Mutations in a nanobody against a bacterial pentapeptide repeat-containing protein

The target, possibly one domain of the full protein: MTRFSLVLTALLFVAAQSFGFSPSDVDSLLKQVAKQKERIICNRCDLSAAKLTDIDLSYADLRGANLSRANLRNADLRETDLREASLRDANLSYAILRGAIFCNTVLPDGGVSNKDC

The starting nanobody (VHH): EVQLVESGGGLVQPGGSLRLSCAASGFTLNGGTYIHWVRRAPGKGEELVARLNLYFDATYYADSVKGRFTISADISKNTAYLQMNSLRVEDTAVYYCARSVFDPLVLPGPPVPEHWGQGTLVTVSS

Predicted starting complex, target first:
Amino acid sequence: MTRFSLVLTALLFVAAQSFGFSPSDVDSLLKQVAKQKERIICNRCDLSAAKLTDIDLSYADLRGANLSRANLRNADLRETDLREASLRDANLSYAILRGAIFCNTVLPDGGVSNKDC
Amino acid sequence: EVQLVESGGGLVQPGGSLRLSCAASGFTLNGGTYIHWVRRAPGKGEELVARLNLYFDATYYADSVKGRFTISADISKNTAYLQMNSLRVEDTAVYYCARSVFDPLVLPGPPVPEHWGQGTLVTVSS
Repeated sequence: MTRFSLVLTALLFVAAQSFGFSPSDVDSLLKQVAKQKERIICNRCDLSAAKLTDIDLSYADLRGANLSRANLRNADLRETDLREASLRDANLSYAILRGAIFCNTVLPDGGVSNKDC
Repeated sequence: EVQLVESGGGLVQPGGSLRLSCAASGFTLNGGTYIHWVRRAPGKGEELVARLNLYFDATYYADSVKGRFTISADISKNTAYLQMNSLRVEDTAVYYCARSVFDPLVLPGPPVPEHWGQGTLVTVSS
């Protein structure tokens, strides 16, 4: 047993707590986007405050996802399933929303959309 | 000329219901429109009660009224509504309808009301 192992473990915990979002959920999402051949699935995942500018999330399954305060400027959200997701305070400037599914979905202004229920 | 005319206020006992109407003229309620219901209790400031985004069919309610009040619109009548159920004495206020415009290419933060109606008084009293 070495003090090096305990120090490394402590540094990893501090780093994870400092981001204010789930680094594994963001990493998982970005890996799926990089593949470009499979449907993106991130149900009920924590993407709060994530930097997702210009991301292609078209046709993604984001049901119940926490996108609060996320930066989705110029994101492609065509046909994205946003049922039960939260976009509270998210930046959707110039995002493409055609065909996105809104049911019990929190919008950036805090309103709840039931457009597609 | 943009106009909003509220009606439906009055005296009601606690636990009762009222439906407020907001008849719009000079603009169409569809498309890029927010409709707000704002209230002012005697001697108090303004409280946003409910907001409807017509493009997203999205509603917002103050915590004080959630589950009791419902905002809606009938586009064919160019009229918005506030259905108020389970009324309480603290709901006593002048209720105002207001609108603001919405650009779907820019999803800004909370919109600021731009055109206001005259208000309708709701009194909840035993």

The site comprised target strand residues L107 and G110 to S113, with loop residues A90 to Y94, L97, F102, P108, D109, N114 and K115. Numbering ran sequentially along each chain, without an antibody scheme. All structures and outcomes were computed predictions, and nothing was measured in a lab. Each candidate was built from and compared with the best design so far, called the template.

The first candidate carried Y55R in CDR2. The starting nanobody had no reliable placement on the target, so the contacts of Y55 were unknown. The mutation was predicted to stabilize the complex and entered the template. R55 only grazed target K115, too little contact to explain the gain.

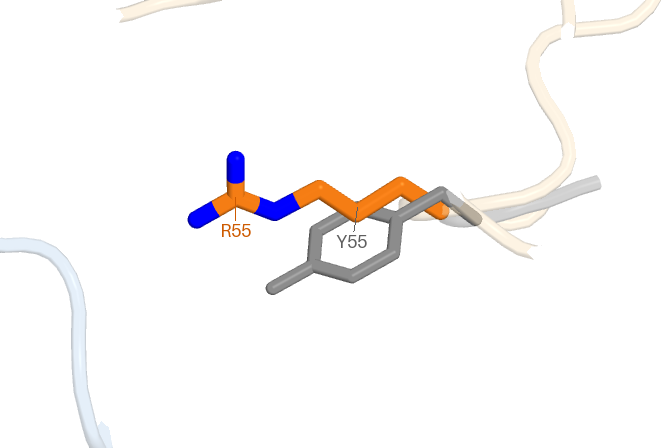
Y55R, with the old side chain gray and the new one orange; target residues, blue in close-ups, were too distant to be drawn here. Only one of the repeated predictions is pictured each time, with dashes for its possible hydrogen bonds; some don't hold up in repeat predictions, and the text doesn't count them.

Next, R51I in CDR2 was paired with L107I in CDR3. Binder R51 had packed against target D109, forming a salt bridge with it and a hydrogen bond to its backbone, while binder L107 had brushed target S93. The pair was predicted to destabilize the complex greatly and was dropped. The binder could no longer be placed with confidence. Isoleucine offers neither a charge nor a side-chain hydrogen bond, so losing R51 was the likely cause, though the candidate did not isolate it.

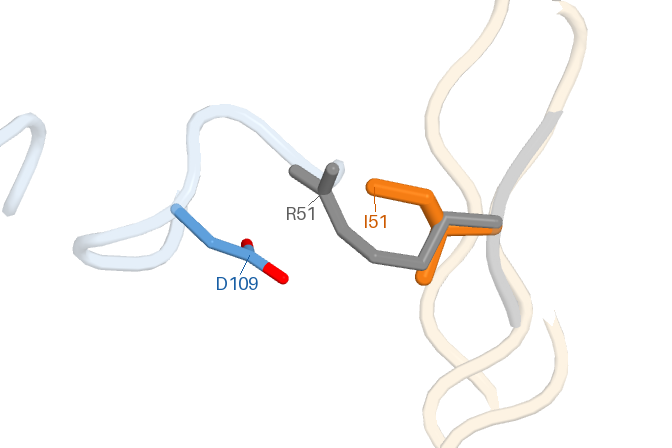
R51I beside target D109, with the variant laid onto the template's pose.

F56Q changed a CDR2 residue that had packed against target L97, F102 and L107 and made a backbone hydrogen bond to target S113. A large destabilization was predicted, and the template stood. No reliable pose remained, probably because a polar amide was a poor substitute for an aromatic ring on this hydrophobic patch.

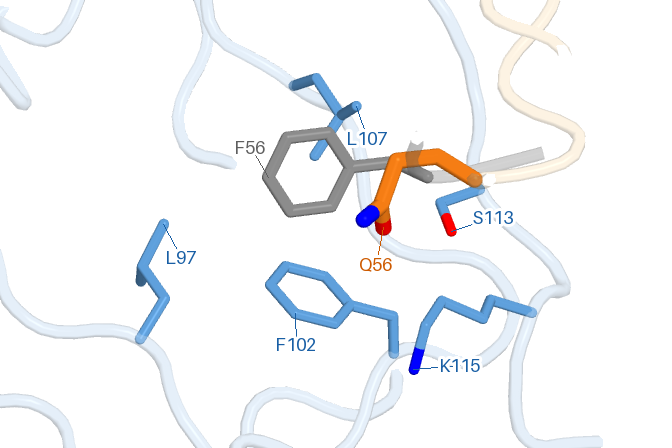
F56Q laid onto the template's pose, with target L97, F102, L107, S113 and K115.

F56V replaced the same ring on the same patch with a small, branched hydrophobic side chain. It was predicted to destabilize the complex severely, so F56 stayed. Again the binder had no dependable placement. Hydrophobicity alone seemed insufficient, and valine probably lacked the reach to span the patch.

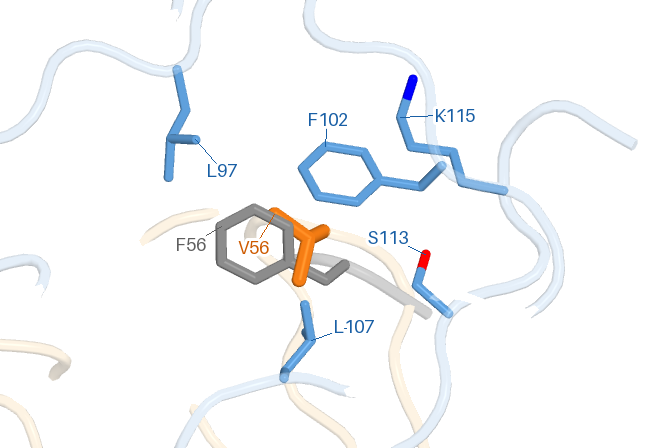
F56V among target L97, F102, L107, S113 and K115.

Another candidate combined N53Q in CDR2 with P108F in CDR3. Binder N53 had lightly touched target L107, and binder P108 had skimmed target A90 and N91. Together the mutations were predicted to stabilize the complex, and both were carried forward. Q53 made no lasting contact, but F108 packed against target L92, L107 and P108, and binder L107 gained packing on target L92. Added hydrophobic burial was a plausible reason, although neither mutation was tested alone.

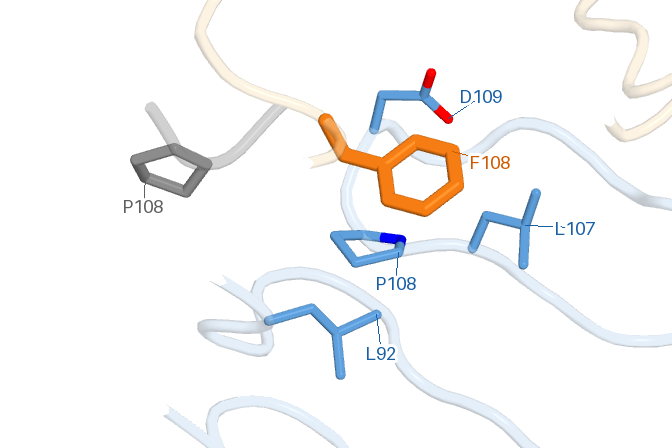
P108F with target L92, L107, P108 and D109, the old binder laid onto the new pose.

L107M and F108R then came together in CDR3. Binder L107 had rested on target L92, A95 and L97, and F108 on target L92, L107 and P108. Predicted stability was essentially unchanged, and the template was kept. M107 packed against target D109 with a hydrogen bond between their backbones, while R108 lay on target D89 and A90. Binder L105 shifted its backbone bond from target Y94 to L92 and its packing to L92 and L97, and binder R51 lost its packing on D109. The loop appeared to have traded one arrangement for another of similar worth.

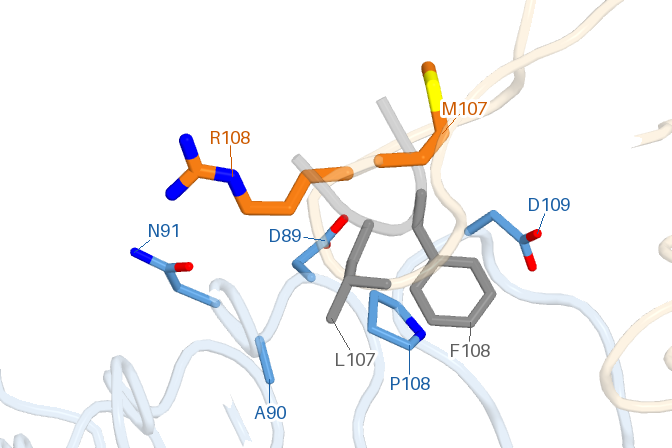
F108R and L107M with target D89, A90, N91, P108 and D109, the old binder laid onto the new pose.

L107D put an acidic side chain in place of the binder leucine lying on target L92, A95 and L97. The prediction was a sharply destabilized complex, and the mutation was discarded. D107 held no steady contact, and binder L105 lost its packing on target Y94. A carboxylate is costly to strip of water against nonpolar residues, which probably loosened this stretch of CDR3.

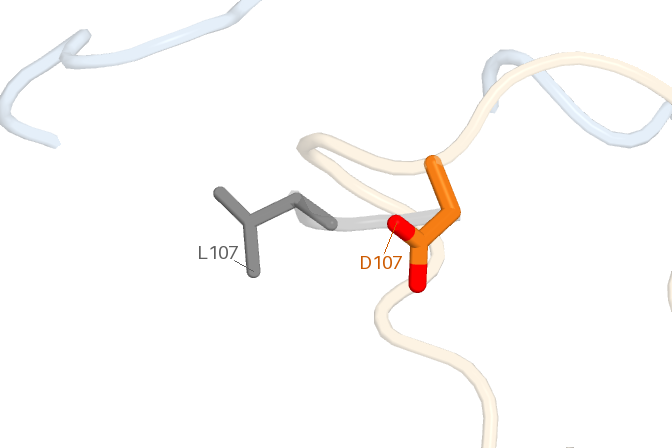
L107D, with the old binder laid onto the new pose and no target residue near enough to draw.

A58K in CDR2 was tried with L105P in CDR3. Binder A58 had packed against target L107 and S113, and binder L105 against target Y94, with which it shared a backbone hydrogen bond. This candidate was predicted to destabilize the complex greatly and was not kept. It had no trustworthy pose. Lysine may have crowded a small space, and proline cannot donate a backbone hydrogen bond, so either or both could have been responsible.

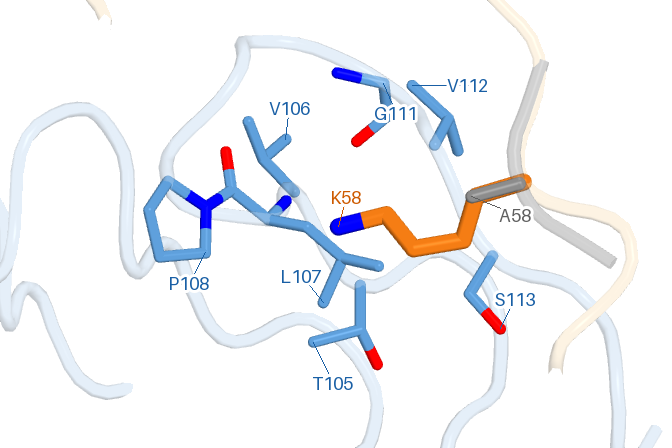
A58K laid onto the template's pose, with target T105 to P108 and G111 to S113.

A58S came with V106Y in CDR3. Binder A58 had sat against target L107 and S113, whereas binder V106 had only grazed target L92 and S93. The two were predicted to destabilize the complex, leaving the template as it was. S58 kept the packing on S113 but not on target L107, and Y106 packed against target S93 and Y94 and hydrogen-bonded to Y94. The lost nonpolar contact may have outweighed these additions, but the two effects were not separated.

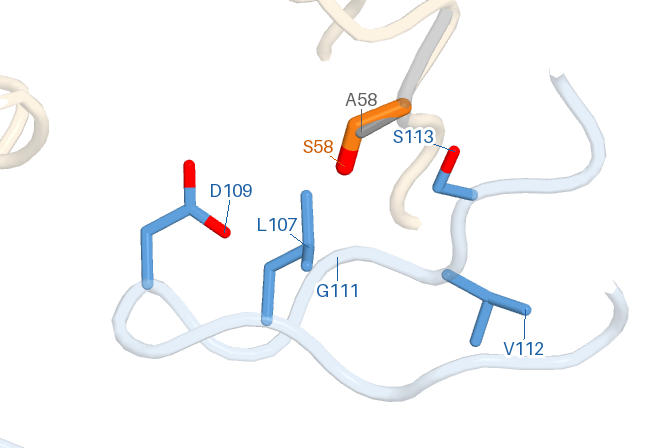
A58S with target L107, D109, G111, V112 and S113.

A58D changed only the alanine that lay against target L107 and S113. It was predicted to destabilize the complex heavily and was rejected. No convincing placement was found. Aspartate probably brought too much bulk and polarity against the target leucine, and nearby target D109 may have repelled it.

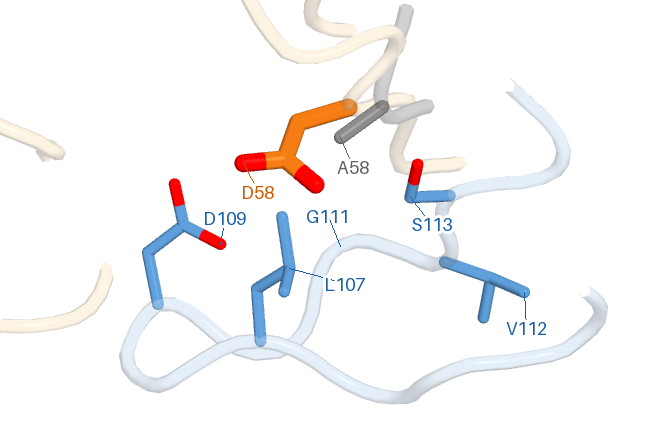
A58D laid onto the template's pose, with target L107, D109, G111, V112 and S113.

L107I was then made alone, at the binder leucine that had packed against target L92, A95 and L97. The mutation was predicted to stabilize the complex and joined the template. I107 packed against target L92 and P108, paired its backbone with that of L92 and made a backbone hydrogen bond to target S93. Isoleucine branches close to the main chain and favors extended conformations, which may have aligned these bonds. The result also pointed toward R51I as the cause of the earlier paired loss, although the template had changed since.

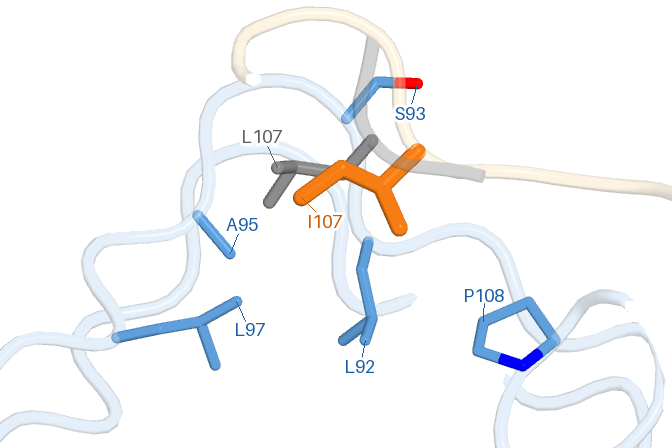
L107I with target L92, S93, A95, L97 and P108.

P111R replaced a CDR3 proline that had made only glancing contact with target D109. A much less stable complex was predicted, and the proline was retained. R111 found no steady partner. Binder I107 lost its packing on target L92 and its hydrogen bonds to L92 and S93, moving onto target L97, while binder F108 gained packing on target L92 and L107. The rigid proline had probably helped hold the loop in shape.

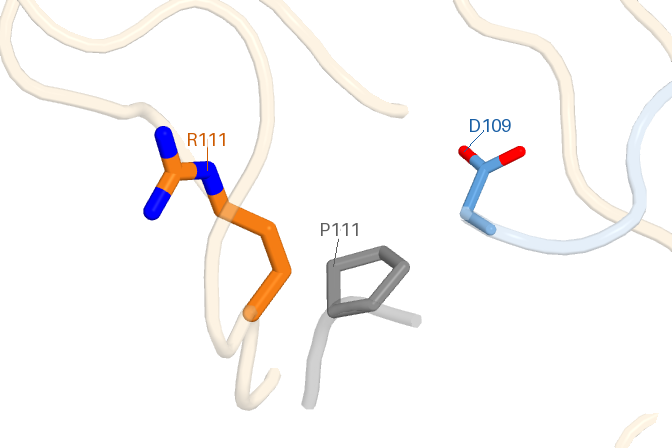
P111R near target D109.

F56Y was combined with P111R. Binder F56 had covered target L97, F102 and L107 and bonded to S113, and P111 had brushed target D109. The pair was predicted to destabilize the complex strongly, and neither was adopted. Y56 kept the old contacts except L97, R111 had no lasting partner, and I107 again lost its backbone hydrogen bonds. Because P111R alone had given a large loss, the effect of tyrosine remained unclear.

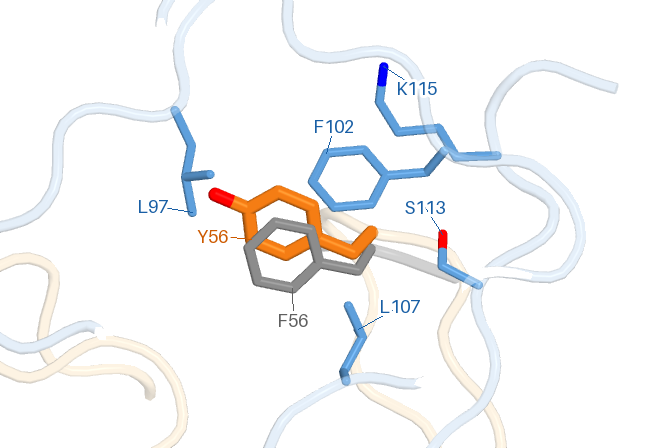
F56Y with target L97, F102, L107, S113 and K115.

R55Y restored the starting residue where the binder's arginine had lightly touched target L97 and K115. The reversal was predicted to destabilize the complex greatly, so R55 remained. Y55 still grazed K115, but binder F56 lost its packing on L97, and binder L105 and I107 lost their backbone bonds to target Y94 and L92. Arginine seemed to support the overall pose indirectly, in a way its own contacts did not explain.

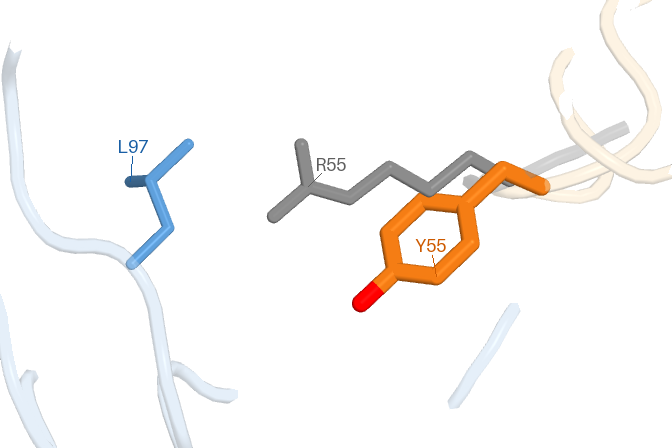
R55Y near target L97.

D57W exchanged a CDR2 aspartate that had packed against target K115. It was predicted to destabilize the complex and was left out. W57 also packed against K115, so the loss may have come from removing a negative charge beside the lysine, although no salt bridge had been modelled there.

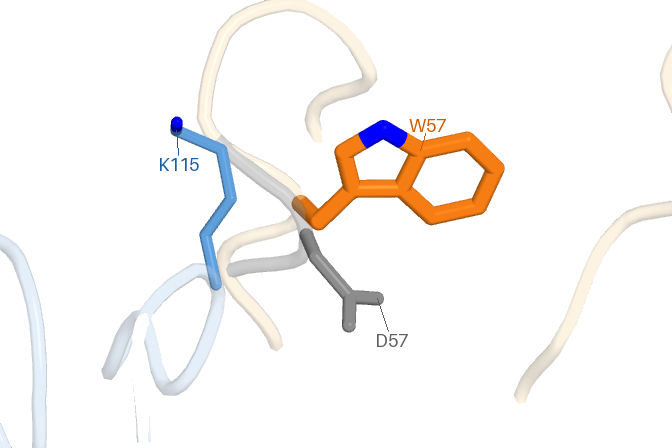
D57W beside target K115.

The best design carried N53Q, Y55R, L107I and P108F. Its complex was predicted to be far more stable than the starting one, with moderate confidence in the modelled interface.

Its sequence: EVQLVESGGGLVQPGGSLRLSCAASGFTLNGGTYIHWVRRAPGKGEELVARLQLRFDATYYADSVKGRFTISADISKNTAYLQMNSLRVEDTAVYYCARSVFDPLVIFGPPVPEHWGQGTLVTVSS

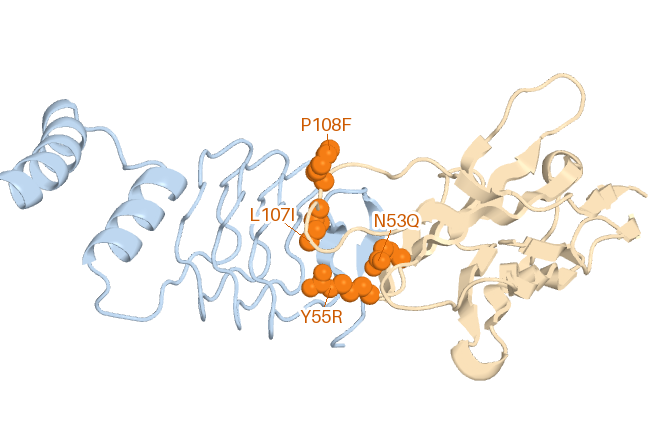
The whole final complex, with the target pale blue, the binder pale orange and the side chains that differed from the start as orange spheres.

Overall, the predictions favored a binder that covered the hydrophobic patch and met nearby charges with their opposites. In CDR2 this meant phenylalanine at 56 on target L97, F102 and L107, a small nonpolar alanine at 58, aspartate at 57 beside target K115, and arginine at 55 despite its faint contacts. Binder R51 and CDR1 residue Y34 engaged target D109, and binder T59 paired backbones with target V112, though none of these three was tested alone.

In CDR3 the predictions favored hydrophobic residues whose backbones could pair with the target's, L105 with target Y94 and I107 with target L92, supported by proline at 111. Binder F108 ended up against target N91, and its separate worth was unresolved. The predictions argued against glutamine or valine at 56, aspartate at 58 or 107, tyrosine at 55, tryptophan at 57 and arginine at 111. Paired mutations also cast doubt on removing R51, enlarging A58 or putting proline at 105.